# Side-chain edits in a minibinder against a DUF4288 protein

This site on a DUF4288 domain-containing protein from Actinomycetota mixes charged side chains with nonpolar ones across helices, strands and loops. The chemical problem is that a binder must displace water from that surface and compensate any polar groups it buries.

Target sequence: MSALSASVYRVTVRGRFRNLTEQAQRYLAGAQAEHDIFRSAYTEEGTFTYDERIQFFNLRYEVRAVDAAAAEATGQSEAELFLRTMGFGYDRLTVQVVDVSAIWDDVERRR

Starting 63-residue minibinder: SRKLRIMRRALRELRKLNPSGYKDVIAYLRAFASGKMSRRERRRAFRVLYRRLRDYLKFVLSQ

Folding the sequences together gives this model.
Amino acid sequence: MSALSASVYRVTVRGRFRNLTEQAQRYLAGAQAEHDIFRSAYTEEGTFTYDERIQFFNLRYEVRAVDAAAAEATGQSEAELFLRTMGFGYDRLTVQVVDVSAIWDDVERRR
Amino acid sequence: SRKLRIMRRALRELRKLNPSGYKDVIAYLRAFASGKMSRRERRRAFRVLYRRLRDYLKFVLSQ
């Protein structure tokens, strides 16, 4: 059972929009309330947020993986696929990974 | 099903309007079909893909 050996990671993929089409800019401006930076939850499908100037974005994933490197690769691949599917041009991506399995276990044990 | 109908419509639009993005989604689907994913991984991939295609359809319909 691969799921029993996996840890839970919070993966944040950050980047800068590049060469957004007029259609993309209009959509992002109109949808800004749905992507408020204060909606920073980590989800399996990715939580997409961006600043009010539509310059920088975050994609936040909850990823089950065997290690941090696998979680990082998954988050980067998922983010790239999302951005390419939407047609949002982007610059270099940066990825941050945090293992949250131990944090959750520690909180439960202190109860 | 309703989700599959949404996904099919989104894929039709993606193919017309963003062929490069369409090819990437099809490559993702091939991994799904290859049998290399566990059952849990396939369920996750379907949820992610549905959300992504639904968001794309919203984008297209907002134009």

The structures and binding effects below may be plausible, but all are computed and none is measured. Each design edits the baseline, meaning the best design so far, and is compared with it.

## R44N

The R44N variant is predicted to be a worse binder than the baseline. Neither version of this helix 3 position gives a reliably placed complex, so contacts cannot explain the difference. The binder keeps R44.

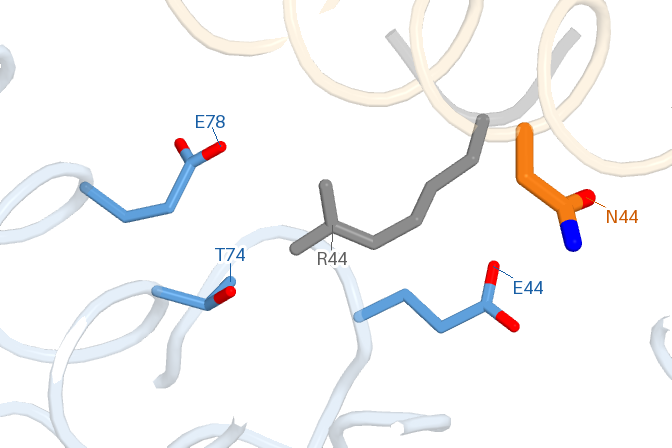
R44N, with the old side chain in gray, the new one in orange, and target E44, T74 and E78 in blue. Only one of the repeated predictions is pictured each time, with dashes for its possible hydrogen bonds; a bond that most other predictions lack is treated as absent in the text.

## R40Y

For this binder, R40Y greatly helps predicted binding. With arginine at this helix 3 position, the binder has no dependable placement. Tyrosine lies against target R64 and hydrogen bonds to its backbone. Plausibly the ring offers a useful flat surface where arginine would bring a like charge. R40Y joins the baseline.

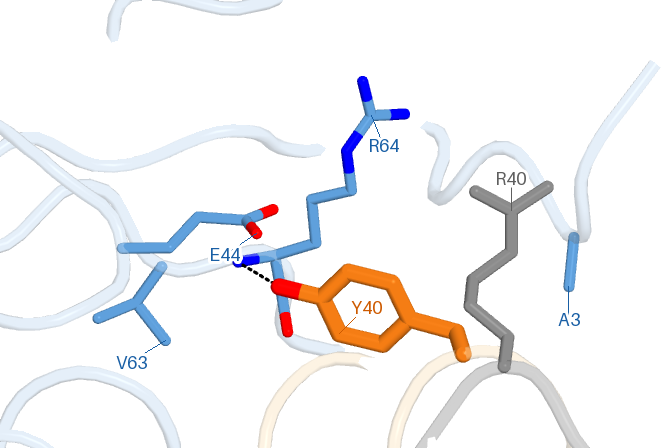
R40Y beside target E44, V63 and R64.

## N18Y

As a result of N18Y, much predicted affinity is lost. N18, in a binder loop, hydrogen bonds to the backbone of target R84 and T85, whereas the tyrosine variant cannot be placed reliably. A compact amide probably fits against this backbone in a way a bulky ring cannot. N18 stays.

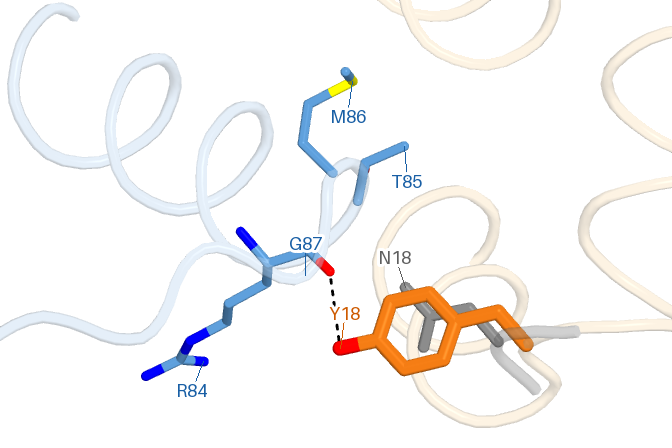
N18Y with target R84, T85, M86 and G87.

## I26E

It seems that I26E, placed in the baseline, is highly favorable to modelled binding. Neither residue at this helix 2 position touches the target consistently, so direct contacts do not explain the gain.

Elsewhere, binder D24 and R52 come against target L81, and binder R51 gains a hydrogen bond to the backbone of target G46. Binder Y28 loses its hydrogen bond to target E78, and binder R51 and K58 lose salt bridges to target E45 and E34, respectively. The binder may be seating differently. I26E is carried forward with R40Y.

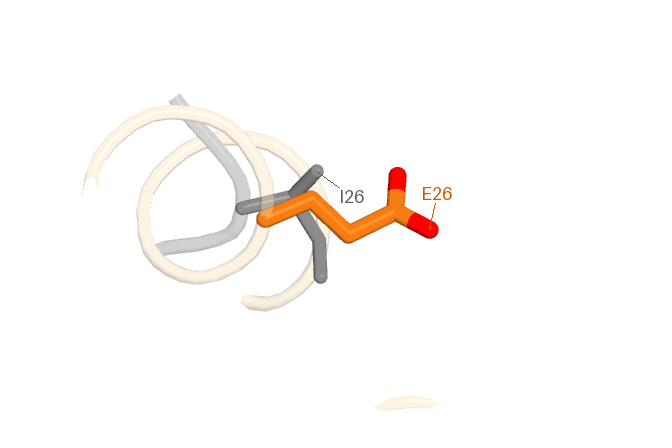
I26E, with no target residue near enough to draw.

## R51H

The model suggests that R51H leaves affinity about where it was. On helix 3, R51 hydrogen bonds to the backbone of target E45 and G46 and rests against target E45 and F82. Histidine retains only the packing with E45.

Binder Y40 also loses its hydrogen bond, and binder V48 its contact with target E78. A new salt bridge from binder R52 to target E78 may compensate, or the lost contacts may contribute little. The baseline keeps R51.

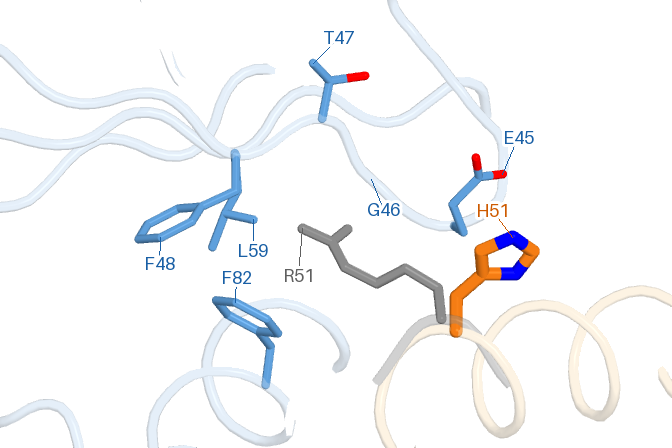
R51H among target E45, G46, F48 and F82.

## D24N

Against the target, the D24N form is predicted to perform far worse than the baseline. D24, on helix 2, touches target L81 and forms a salt bridge with target R84. Asparagine still meets R84 but cannot pair with its charge. Because the side chains are similar in size, charge is the likely cause, although binder R44 and R51 also shift their contacts. D24 stays.

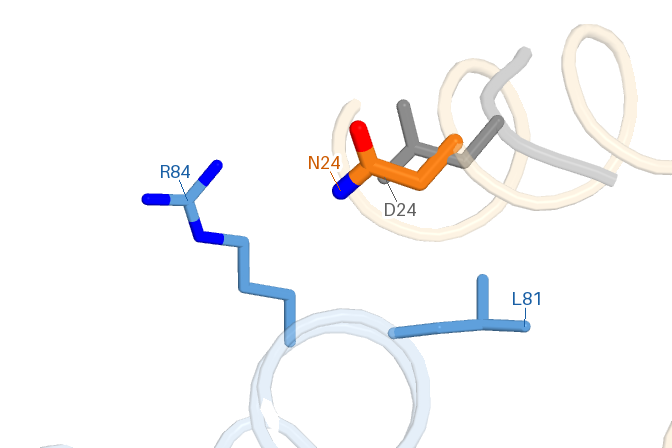
D24N next to target L81 and R84.

## Y40V

The Y40V variant is a far worse predicted binder than the baseline. Tyrosine's packing and backbone hydrogen bond at target R64 disappear, and valine finds no lasting partner. Its short, branched side chain probably cannot span the gap. Binder R51 and K58 regain salt bridges to target E45 and E34, apparently without making up the loss. Y40 is retained.

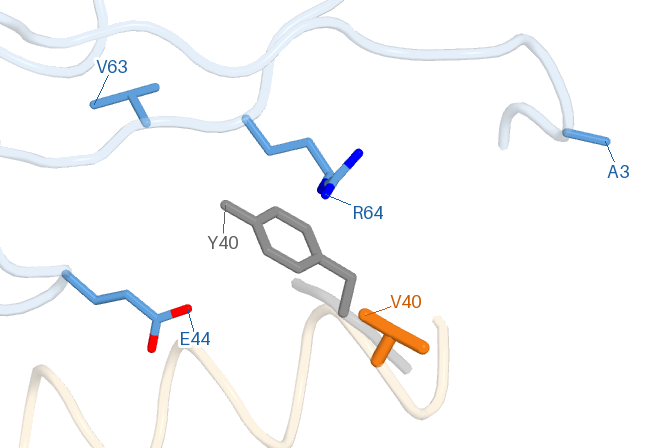
Y40V with target E44, V63 and R64.

## R44Y

For this binder, R44Y severely hinders computed binding. In the baseline, R44 reaches from helix 3 to form a salt bridge with target E78. With tyrosine, the whole binding arrangement becomes uncertain. A neutral ring presumably cannot replace a flexible cation beside this carboxylate, and the edit is dropped.

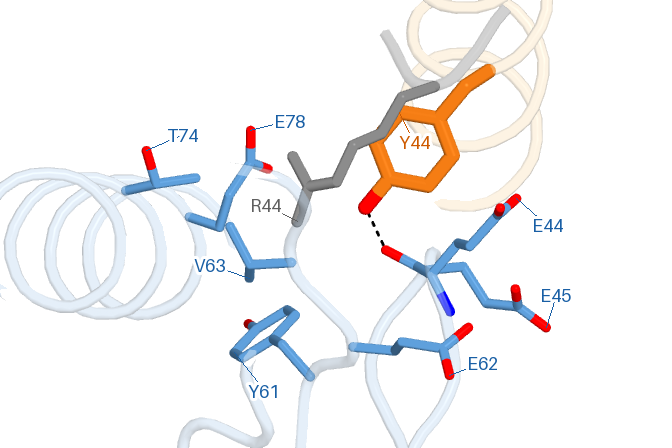
R44Y amid target E44, E45, E62 and E78.

## D55A

With D55A, predicted affinity toward the target is lost. Both aspartate and alanine at this helix 3 position touch target M86, so the local contacts offer no clear explanation. Alanine may cover less of the methionine, or the cost may be indirect: binder R51 trades its hydrogen bond to target G46 for a salt bridge with target E45, while binder R52 pairs with target E78. D55 stays.

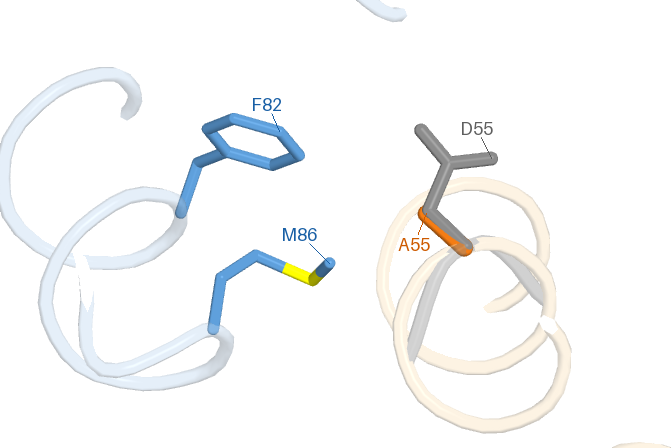
D55A near target F82 and M86.

## R44A

In the baseline, R44A appears highly unfavorable to predicted binding. Alanine cannot make arginine's salt bridge to target E78, and no trustworthy complex emerges. Asparagine, tyrosine and alanine differ widely in size yet all fall short, which suggests that this position needs positive charge with reach. R44 remains.

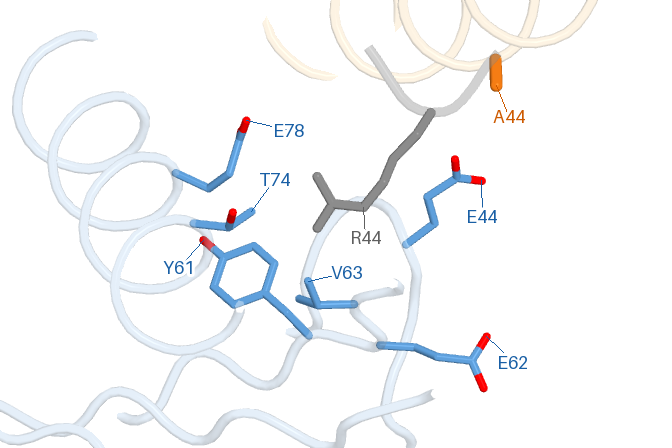
R44A with target E44, E62, T74 and E78.

## F59N

The model suggests that F59N leaves affinity far lower than before. Near the end of helix 3, F59 nestles among target Q23, A24, Y27, M86 and F88. With asparagine, the binder's placement is unresolved. A small polar amide is probably a poor filling for this largely nonpolar pocket. F59 is kept.

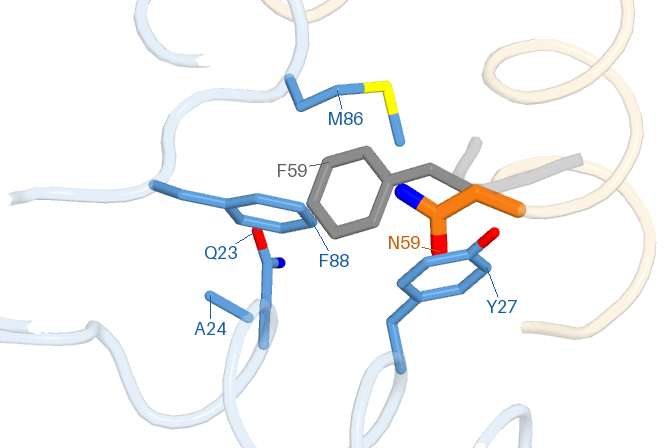
F59N among target Q23, A24, Y27, M86 and F88.

## F59H

The F59H form performs far worse than the baseline in the prediction. Phenylalanine's contacts, including those with target Y27 and F88, again give way to an uncertain complex. Histidine is aromatic but smaller and more polar, so both substitutions point to a need for hydrophobic bulk. The baseline is unchanged.

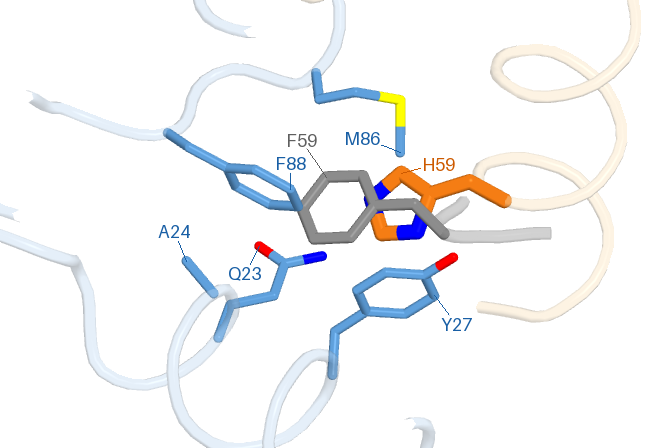
F59H with target Q23, A24, Y27, M86 and F88.

## Y56M

The Y56M variant is expected to be a much worse binder than the baseline. Y56, on helix 3, covers target T85 and M86, while the methionine variant has no well-defined docking. Methionine is hydrophobic, but its flexible chain may not reproduce the broad, rigid face of the ring. Y56 stays.

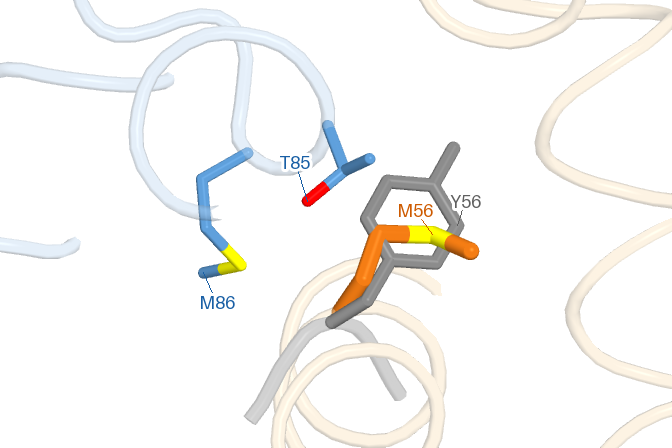
Y56M beside target T85 and M86.

## Y40E

For this binder, Y40E strongly hinders predicted binding. Glutamate could in principle pair with target R64, tyrosine's partner, but it makes no persistent target contact. Binder R44 also switches its salt bridge from target E78 to target E44 and approaches the like charge of target R64. Losing the ring seems to disturb the neighboring helical turn as well. Y40 is kept.

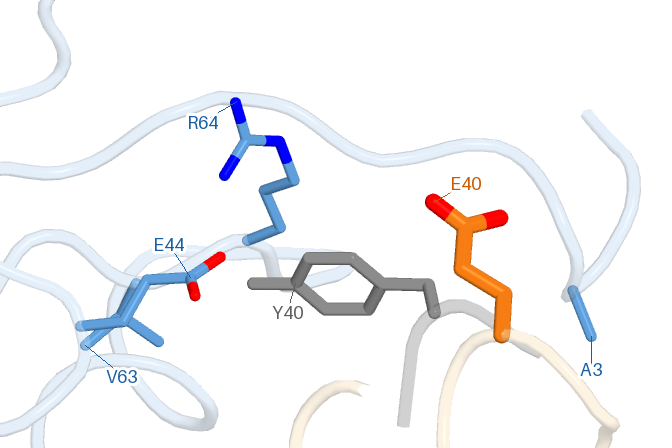
Y40E near target E44, V63 and R64.

## Y40D

As a result of Y40D, computed affinity falls sharply. Aspartate gives up tyrosine's hold on target R64 without establishing one of its own. Binder R44 and V48 lose their contacts with target E78, and binder D24 leaves target L81. As with glutamate, an opposite charge seems no substitute for a ring against target R64. The edit is discarded.

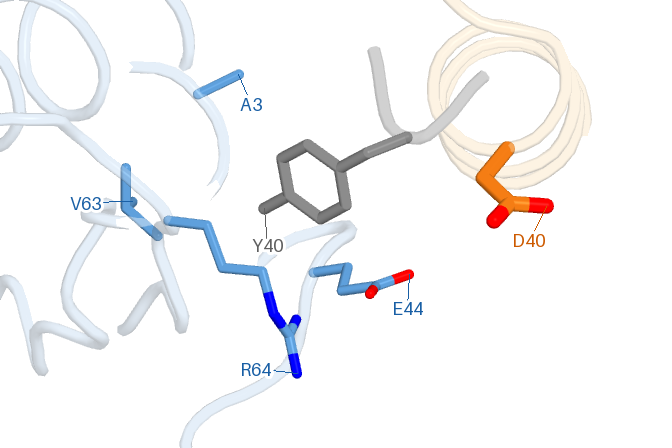
Y40D alongside target E44, V63 and R64.

## Y40H

It seems that Y40H is very unfavorable to modelled binding. Histidine sustains neither of tyrosine's interactions with target R64, and binder R44 and V48 again disengage from target E78. A smaller ring appears insufficient. Tyrosine's length, surface and hydroxyl may all contribute, and these variants do not separate them. Y40 remains.

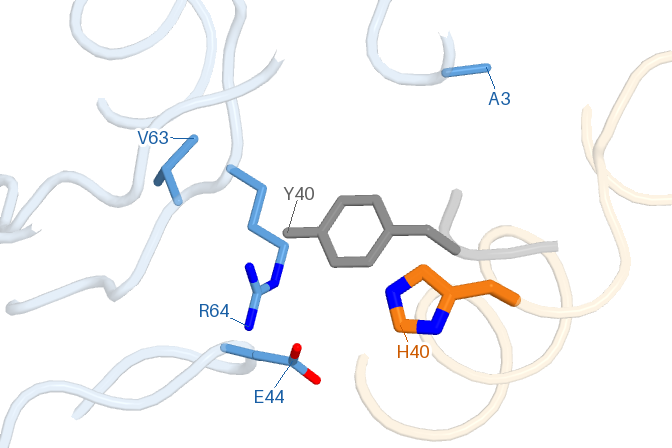
Y40H with target A3, E44, V63 and R64.

## V48Y

The model suggests that V48Y leaves affinity much lower than before. V48, on helix 3, sits against target E45 and E78. Tyrosine keeps those partners, reaches target L81 and hydrogen bonds to the backbone of target E78 and F82.

However, binder D24 and R52 lose contact with target L81, and binder R51 loses its hydrogen bond to target G46. The larger side chain may make its contacts by crowding out its neighbors. V48 stays.

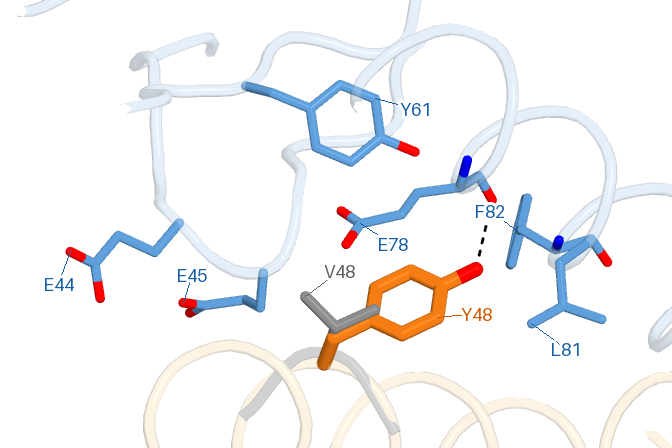
V48Y amid target E45, E78, L81 and F82.

## R52I

Against the target, the R52I form is predicted to perform better than the baseline. Both residues at this helix 3 position lie against target L81, F82 and T85. Isoleucine probably suits this mostly nonpolar patch because it covers it without drawing a charge out of water.

Binder Y28 also regains its hydrogen bond to target E78 and binder Q63 forms one with target R26, while binder D24 leaves target L81. R52I is carried forward.

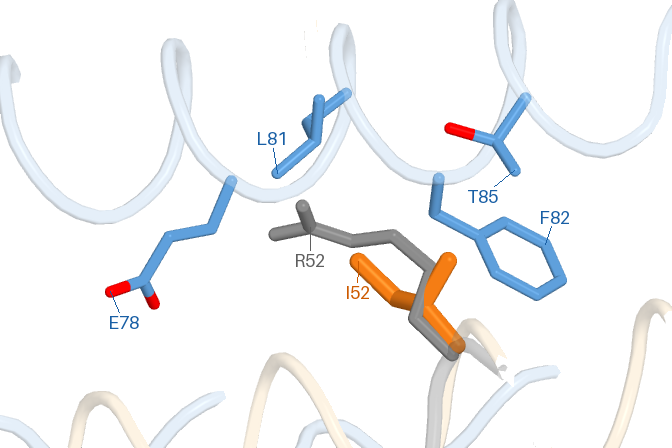
R52I beside target E78, L81, F82 and T85.

## I26E+R40Y+R52I

The best design overall carries I26E+R40Y+R52I. Its predicted binding is far better than that of the start, and its interface is modelled with confidence.

Final sequence: SRKLRIMRRALRELRKLNPSGYKDVEAYLRAFASGKMSRYERRRAFRVLYRILRDYLKFVLSQ

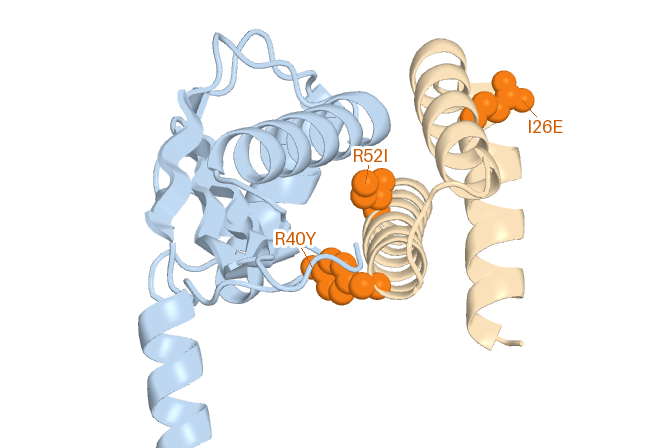
The whole final complex, with the target in pale blue, the binder in pale orange and the I26E+R40Y+R52I side chains as orange spheres.

## What this target wants from a binder

The predictions favor an interface carried mainly by binder helix 3. Toward one end, they favor tyrosine at position 40 against target R64 and arginine at 44 paired with target E78. Binder R43 and R47 pair with target E44, although neither is tested by an edit.

Further along, the preference turns hydrophobic: a compact valine at 48, isoleucine at 52 over target L81 and F82, tyrosine at 56 over target T85 and M86, and phenylalanine at 59 beside target A24 and Y27. Position 51 accepts arginine or histidine, and 55 prefers aspartate to alanine. Outside this helix, the predictions favor asparagine at binder position 18, a negative charge at 24 and, for reasons that remain unclear, glutamate at 26.

They argue against neutralizing binder D24 or R44, replacing the large rings at 40, 56 and 59, or putting a bulky ring at 18 or 48, even when it makes additional contacts.